Mutating a nanobody against a DUF6197 family protein

The target was a DUF6197 family protein from Mycobacterium marinum, or possibly one domain of it. Its site combined a helical surface with neighboring strands and loops. Every structure and binding effect described here was computed, and none was measured.

Target sequence: MSENTAADVLQALSLAREFLGRQPELPKGEAFKWINHWPCLCIVAAITAVSPTSRIRDGALDATRRALPRRFSRIEDYNDQATISEARELLQRAKDHALAVRVA

Starting nanobody sequence: QVQLVESGGGSVQAGGSLRLSCAASGYTFSNNNVGWFRQAPGKEREGVAALDAEFGVTYYADSVKGRFTVSLDNAKNTVYLQMNSLKPEDTALYYCAAEFPRDDGTRPPGEVGYWGQGTQVTVSA

Here is the predicted structure of the unmutated complex.
């Protein structure tokens, strides 16, 4: 594994943020219907889908958890109350957290 | 004029495989959602598999995960659906679908923009 794993985590967060910006909404709960629409992904699923390895996925999820508002301990709980715009802001804060750890 | 043309449908026994193809004219698949929907008699047209070509993200209905694979050949401007371990419940008319071009800011995000005419897949027990 290259020592650019932190860079790969930042890229996964950037891709997830851009990907969510293409969706009309975040799915809430379990199911979405593919009726004349492309599927939508929740925050966790979007990060998973754009992450090439489980190590990068887990790093991106960890950074995202650290960026949650204090009243939330799980990304999934935040997702169920968030808009696309709020989710994109969360992912931007996650990038900032991941970058700060890298510099240290 | 955008045209999506499906091929590769047919009849197969359960456990068999088929590969569907969708060739586009007047449309380039890169940077958009493209994929496959299906409709069985008396049912709504449901999504089966899709590829967001911009992000390299694939989607599969739960009923087909692990059995179906969507892919894109950019050089041939053709999207494929490889269907393995086919079951009778996979019997349906399969449609190629493509998103409106993403640089059109007047289109709602997430909608299917273009449909093919469909290719029949029949899986006998």
């Amino acid at each position: 594994m290259s020592e650019n794993t932190a860079a790969d985590v930042l890229q996964a967060l950037s891709l997830a943020r851009e990907f969510l910006g293409r969706q009309p909404e975040l799915p809430k709960g379990e199911a979405f219907k593919w009726i004349n629409h492309w599927p939508c992904l929740c925050i966790v699923a979007a990060i998973t889908a754009v992450s090439p390895t489980s190590r990068i996925r887990d790093g991106a999820l960890d950074a995202t958890r650290r960026a949650l508002p204090r009243r939330f301990s799980r990304i999934e709980d935040y997702n169920d109350q968030a808009t696309i715009s709020e989710a994109r802001e969360l992912l931007q804060r996650a990038k900032d957290h991941a970058l700060a750890v890298r510099v240290a | 004029q955008v045209q999506l043309v499906e091929s590769g449908g047919g009849s197969v026994q359960a456990g068999g495989s088929l590969r569907l193809s969708c060739a586009a004219s007047g449309y380039t698949f890169s940077n958009n959602n493209v994929g496959w929907f299906r409709q069985a008699p008396g049912k709504e047209r449901e999504g089966v598999a899709a590829l967001d070509a911009e992000f390299g993200v694939t989607y599969y209905a739960d009923s087909v995960k692990g059995r179906f694979t969507v892919s894109l050949d950019n050089a041939k401007n053709t999207v494929y659906l490889q269907m393995n371990s086919l079951k009778p419940e996979d019997t349906a008319l399969y449609y190629c679908a493509a998103e409106f071009p993403r640089d059109d800011g007047t289109r709602p995000p997430g909608e299917v923009g273009y449909w093919g005419q469909g290719t029949q897949v029949t899986v006998s027990a």

On the target, the helices contributed L15, E18, F19, R22, A49 and V50, the strands F32, W34, W38, P39 and L41, and the loops P24, N36 and H37. Numbering runs sequentially along each chain and follows no antibody scheme. All mutations were in the nanobody, and each trial was compared with the parent sequence, the best design up to that point.

Trial 1 changed D to F at position 52 in CDR2, where the aspartate lay against target F19. Upon this mutation, the complex was predicted to form less readily. The ring reached target F19, P39 and L41, but the binder shifted, losing its backbone hydrogen bond to target W34 and some packing on W38. Those losses may have outweighed the added nonpolar contact, and the parent sequence stayed.

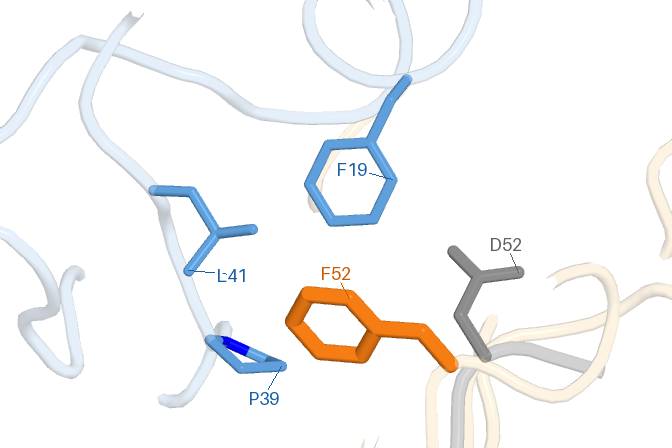
D to F at position 52 is shown near target F19, P39 and L41, with the old side chain gray, the new one orange and target residues blue. Each close-up shows one of several predicted models, with close polar atoms joined by dashes; only those that persist from model to model count as bonds in the text.

Trial 2 changed F to M at position 55 in CDR2, whose ring rested on target L15, E18, F19 and R22. In a word, the prediction was worse, and by a large margin. No reliable binding arrangement emerged. A slender, flexible methionine may have filled this helical patch poorly.

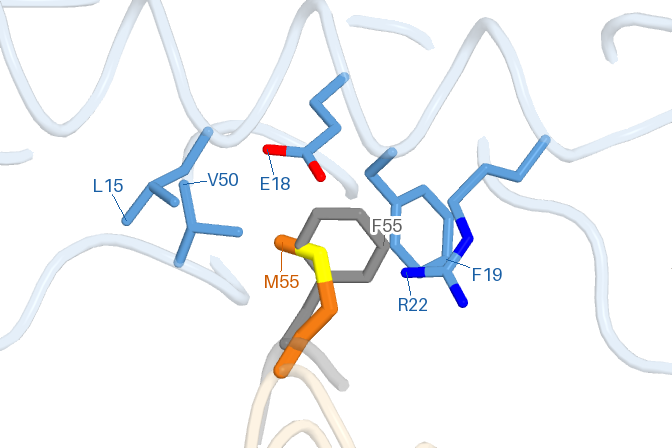
F to M at position 55 is shown with target L15, E18, F19, R22 and V50.

Trial 3 combined N to P at position 33, V to T at position 57 and G to A at position 113. N33 in CDR1 had touched target W38, V57 in CDR2 had met target F19 and A49, and G113 in CDR3 had no steady partner. Bearing these mutations, the binder was predicted to bind far less strongly. Its placement was uncertain, and no single mutation could be blamed.

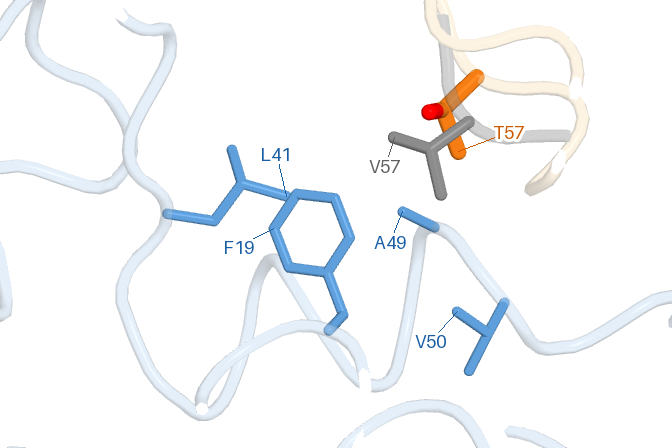
V to T at position 57 is shown with target F19, L41, A49 and V50.

Trial 4 repeated N to P at position 33 and V to T at position 57, adding E to D at position 54, where the CDR2 glutamate formed a salt bridge with target R22. This variant was expected to bind far less avidly than the parent sequence, and it had no convincing pose. Aspartate's shorter reach might have strained the salt bridge, but the two repeated mutations were also suspects.

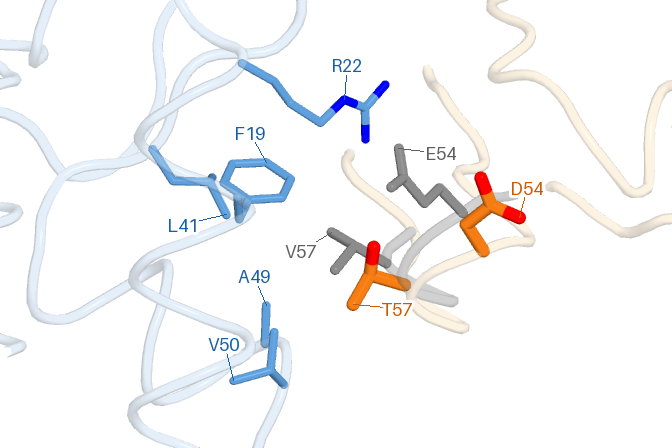
V to T at position 57 and E to D at position 54 are shown with target F19, R22, L41, A49 and V50.

Trial 5 made N to P at position 33 alone, replacing the asparagine beside target W38. The complex was predicted to form far less readily, again without a dependable pose. Proline restricts the backbone and lacks an amide hydrogen, so it may have distorted the end of CDR1. This mutation could by itself have accounted for the previous two outcomes.

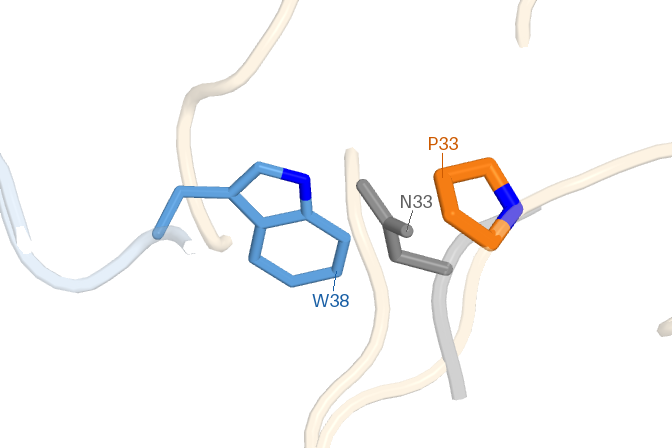
N to P at position 33 is shown beside target W38.

Trial 6 changed F to W at position 55, V to G at position 57 and P to K at position 109. F55 and V57 had flanked target F19, while P109 in CDR3 touched target P24. The computed verdict was much worse, and the binder could not be placed with confidence. A bulkier ring, a missing side chain or a new charge could each have contributed.

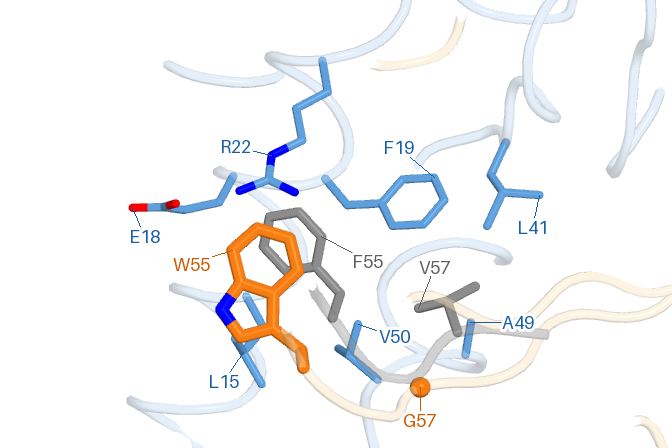
F to W at position 55 and V to G at position 57 are shown with target L15, E18, F19, R22, L41, A49 and V50.

Trial 7 changed A to M at position 50, D to I at position 52 and R to I at position 102. A50 in CDR2 had touched target W34 and W38, D52 had met target F19, and R102 in CDR3 lay against target R22 despite their like charges. With these mutations, modelled binding was far weaker. No trustworthy pose remained to show which was responsible, so the starting design was still the parent sequence.

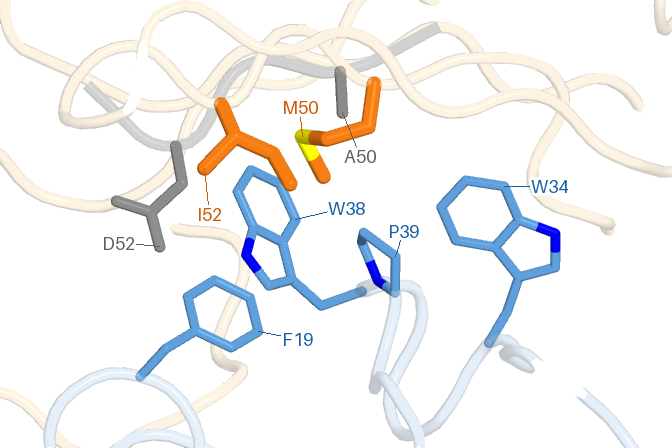
A to M at position 50 and D to I at position 52 are shown with target F19, W34, W38 and P39.

Trial 8 made only A to M at position 50, next to target W34 and W38. This variant was predicted to bind more avidly and became the parent sequence. Methionine packed on target W34 and P39, and the binder shifted so that its Y59 reached target F32, while its P109 and the backbone of G110 engaged target R22. The backbone bond to target W34 was lost, as was binder D52's packing on F19. The longer side chain probably filled nonpolar space that alanine could not, and trial 7's result now pointed toward its other mutations or their combination.

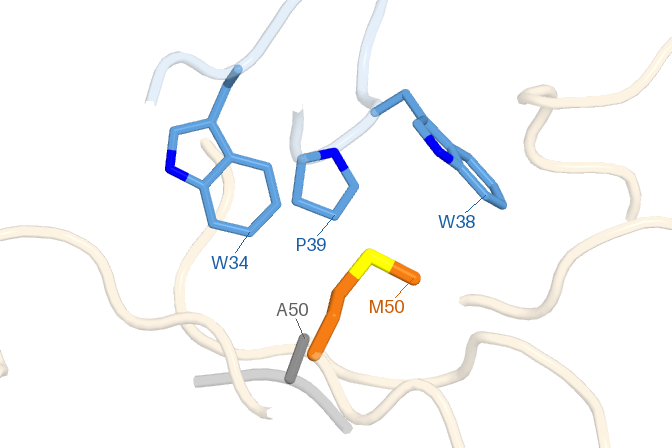
A to M at position 50 is shown with target W34, W38 and P39.

Trial 9 changed F to Y at position 55, Y to L at position 59 and G to N at position 110. F55 had touched target L15, E18 and F19; Y59 in CDR2 had covered target F19, F32, P39 and L41; and G110 had bonded to the target backbone at R22. Upon these mutations, the complex was expected to form less readily. In a shifted pose, N110 hydrogen-bonded to the backbone of target W38, but Y55 touched only target L15 and R22, and L59 only L41. Thinner CDR2 packing may have cost more than CDR3 gained.

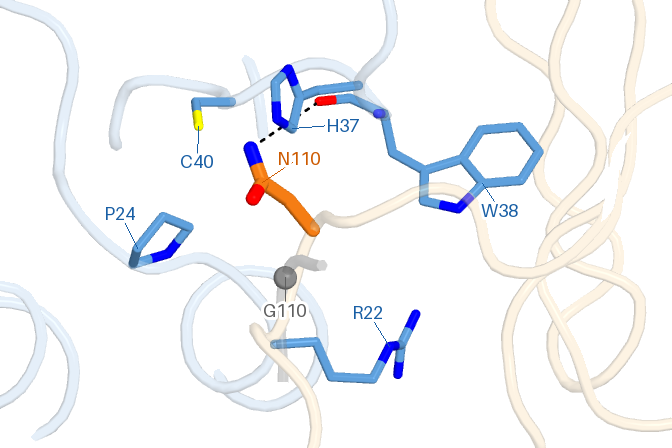
G to N at position 110 is shown with target R22, P24, H37, W38 and C40.

Trial 10 changed M back to A at position 50, V to T at position 57 and F to K at position 100. M50 had met target W34 and P39, V57 had met target F19 and A49, and F100 in CDR3 had no lasting contact. The prediction came out far worse, with no credible pose. Undoing the methionine presumably hurt, but alanine had supported a pose before, so the other mutations probably mattered too.

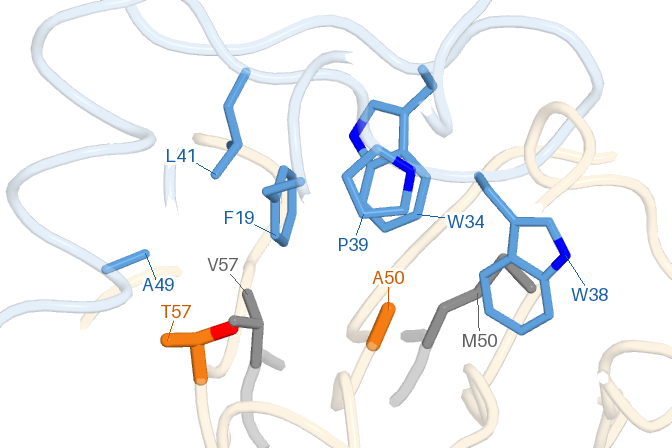
M to A at position 50 and V to T at position 57 are shown with target F19, W34, W38, P39, L41 and A49.

Trial 11 changed Y to V at position 59, removing the ring that spanned target F19, F32, P39 and L41. Bearing this mutation, the binder was predicted to bind less strongly. Valine kept the strand contacts but missed F19. As the binder moved, its F55 also left F19, and its P109 and G110 left target R22. In this parent sequence, the tyrosine seemed to help hold the binder against the helix.

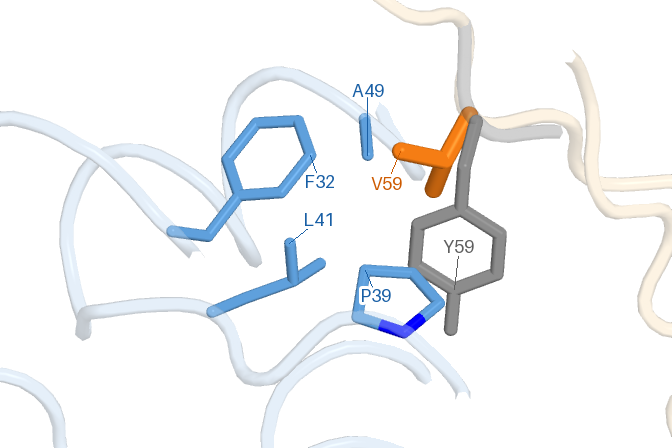
Y to V at position 59 is shown with target F32, P39, L41 and A49, the old binder laid onto the new pose.

Trial 12 changed P to L at position 109, which had rested on target R22. The variant was expected to bind far less avidly than the parent sequence, and its position on the target was unresolved. Leucine may have fitted awkwardly beside the arginine, though no contacts were available to confirm that.

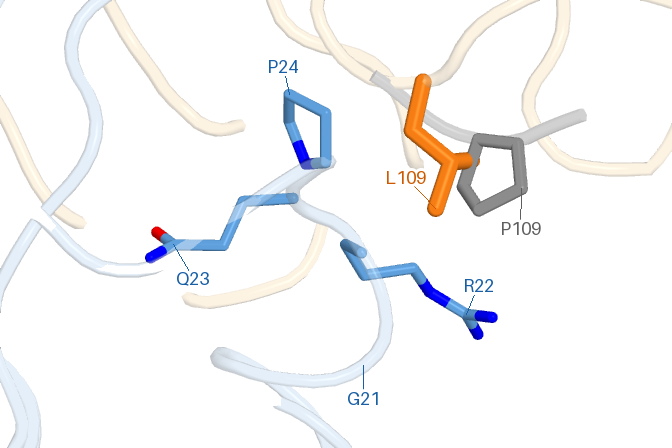
P to L at position 109 is shown with target G21, R22, Q23 and P24.

Trial 13 paired F to I at position 55, which touched target L15, E18 and F19, with G to P at position 110, whose backbone bonded to target R22. The complex was predicted to form far less readily and gave no clear pose. Isoleucine branches close to the backbone and proline stiffens a loop, so either might have spoiled the fit.

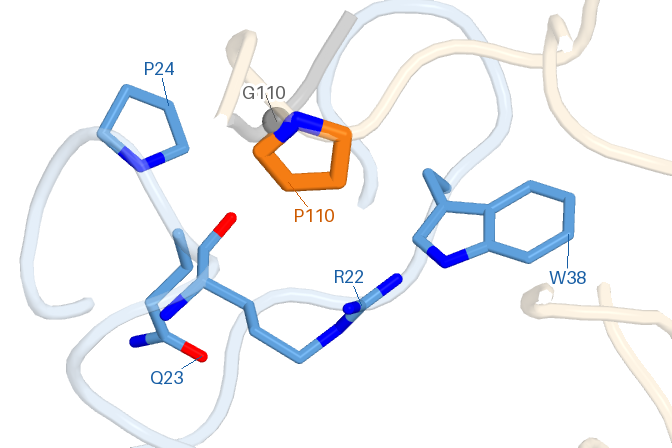
G to P at position 110 is shown with target R22, Q23, P24 and W38.

Trial 14 changed P to H at position 109, against target R22, and E to V at position 111, which only grazed target W38. In a word, the prediction was better, and both mutations entered the parent sequence. Each new residue kept its predecessor's contact. Binder F55 traded target E18 for V50, and binder Y59 traded target F19 for W34. These exchanges did not explain the gain, and neither mutation could be credited alone, but proline was evidently not essential at position 109.

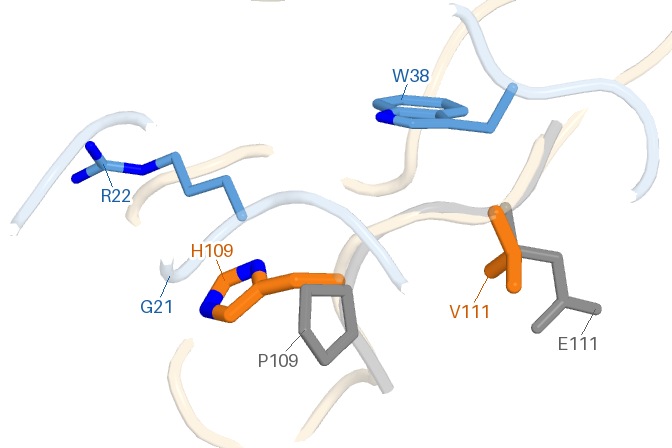
P to H at position 109 and E to V at position 111 are shown with target G21, R22 and W38.

Trial 15 changed N to A at position 33, D to F at position 52 and Y to V at position 59. N33 had touched target W38, D52 had only brushed target F19, and Y59 had covered target F32, W34, P39 and L41. With these mutations, the binder was predicted to bind more strongly, and all three were carried forward. A33 stayed on W38, F52 packed on F19, W38 and P39, and V59 retained F32, P39 and L41. Binder E54 also no longer sat near the like-charged target E18. The mutations at positions 52 and 59 had each been unfavorable alone in earlier parent sequences. Perhaps the smaller neighbors now made room for a ring that supplied the F19 contact valine had lacked.

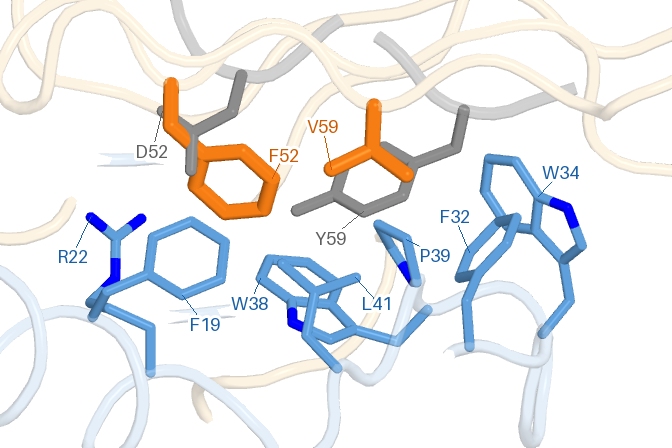
Y to V at position 59 and D to F at position 52 are shown with target F19, R22, F32, W34, W38, P39 and L41.

Trial 16 changed F to L at position 55, then touching target L15, E18, F19 and R22. This variant was expected to bind about as well as the parent sequence, which was retained. Leucine held only E18 and F19, while binder V59 gained target F19 and binder V57 lost target A49. A ring thus seemed dispensable here. Leucine may have mimicked its shape better than methionine had, though the parent sequences differed.

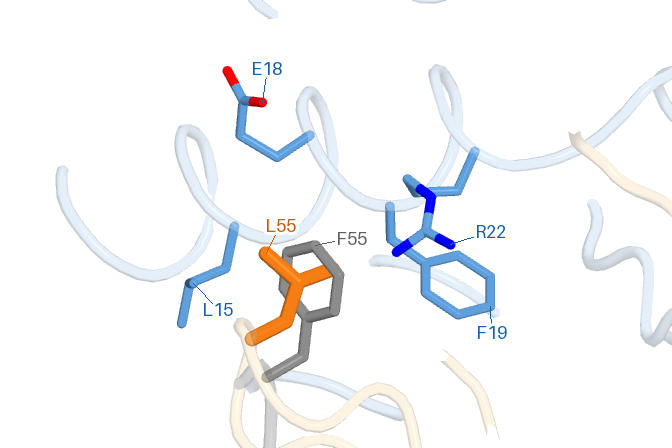
F to L at position 55 is shown with target L15, E18, F19 and R22.

Trial 17 changed F to R at position 55, on the same helical patch, and V to L at position 111, which skimmed target N36 and W38. Upon these mutations, the complex was predicted to form far less readily. L111 remained peripheral. R55 touched target L15 and formed a salt bridge with E18, but left F19, and binder E54 lost its salt bridge to target R22. The new charge pair probably could not repay those losses, although the mutations were not separated.

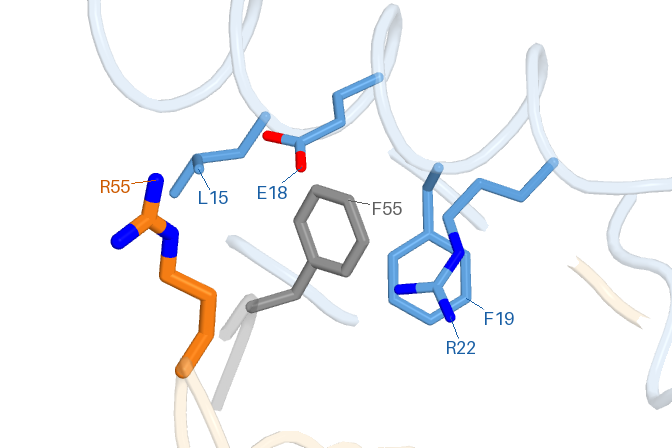
F to R at position 55 is shown with target L15, E18, F19 and R22.

The best design came from trial 15 and carried A33, M50, F52, V59, H109 and V111 as its mutations. It was predicted to bind far better than the starting design, with a confidently modelled interface.

Final nanobody sequence: QVQLVESGGGSVQAGGSLRLSCAASGYTFSNNAVGWFRQAPGKEREGVAMLFAEFGVTVYADSVKGRFTVSLDNAKNTVYLQMNSLKPEDTALYYCAAEFPRDDGTRPHGVVGYWGQGTQVTVSA

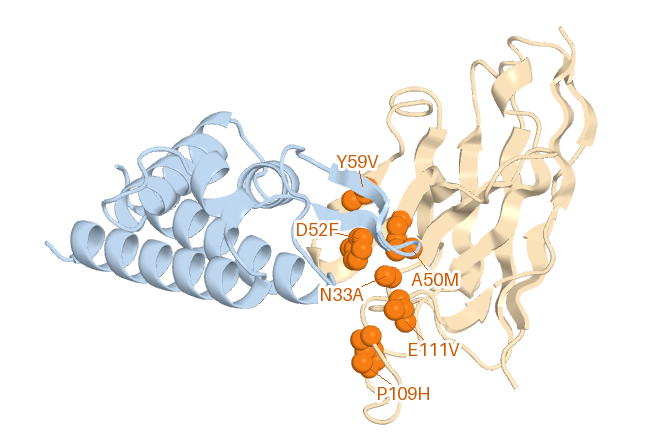
The whole final complex is shown with the target pale blue, the binder pale orange and the side chains that differ from the start as orange spheres.

For this target, the predictions favored a largely nonpolar CDR2 covering F19, W38 and P39. On the binder, that meant methionine at position 50, the only gain traced to a single mutation, and phenylalanine at position 52 together with valine at 59 and alanine at 33. Position 55 suited phenylalanine or leucine against the helix, with V57 packing nearby on target F19, A49 and V50. Binder E54 and E99 supplied salt bridges to target R22, while framework F37 and W115 met target H37. H109 and V111 were favored as a pair, though neither made a steady contact in the final complex.

The predictions argued against proline at position 33, methionine at 55 and leucine at 109, and less conclusively against arginine at 55 or threonine at 57, which appeared only alongside other mutations. They also discouraged making either the position 52 or the position 59 mutation alone, since those side chains seemed to need choosing together.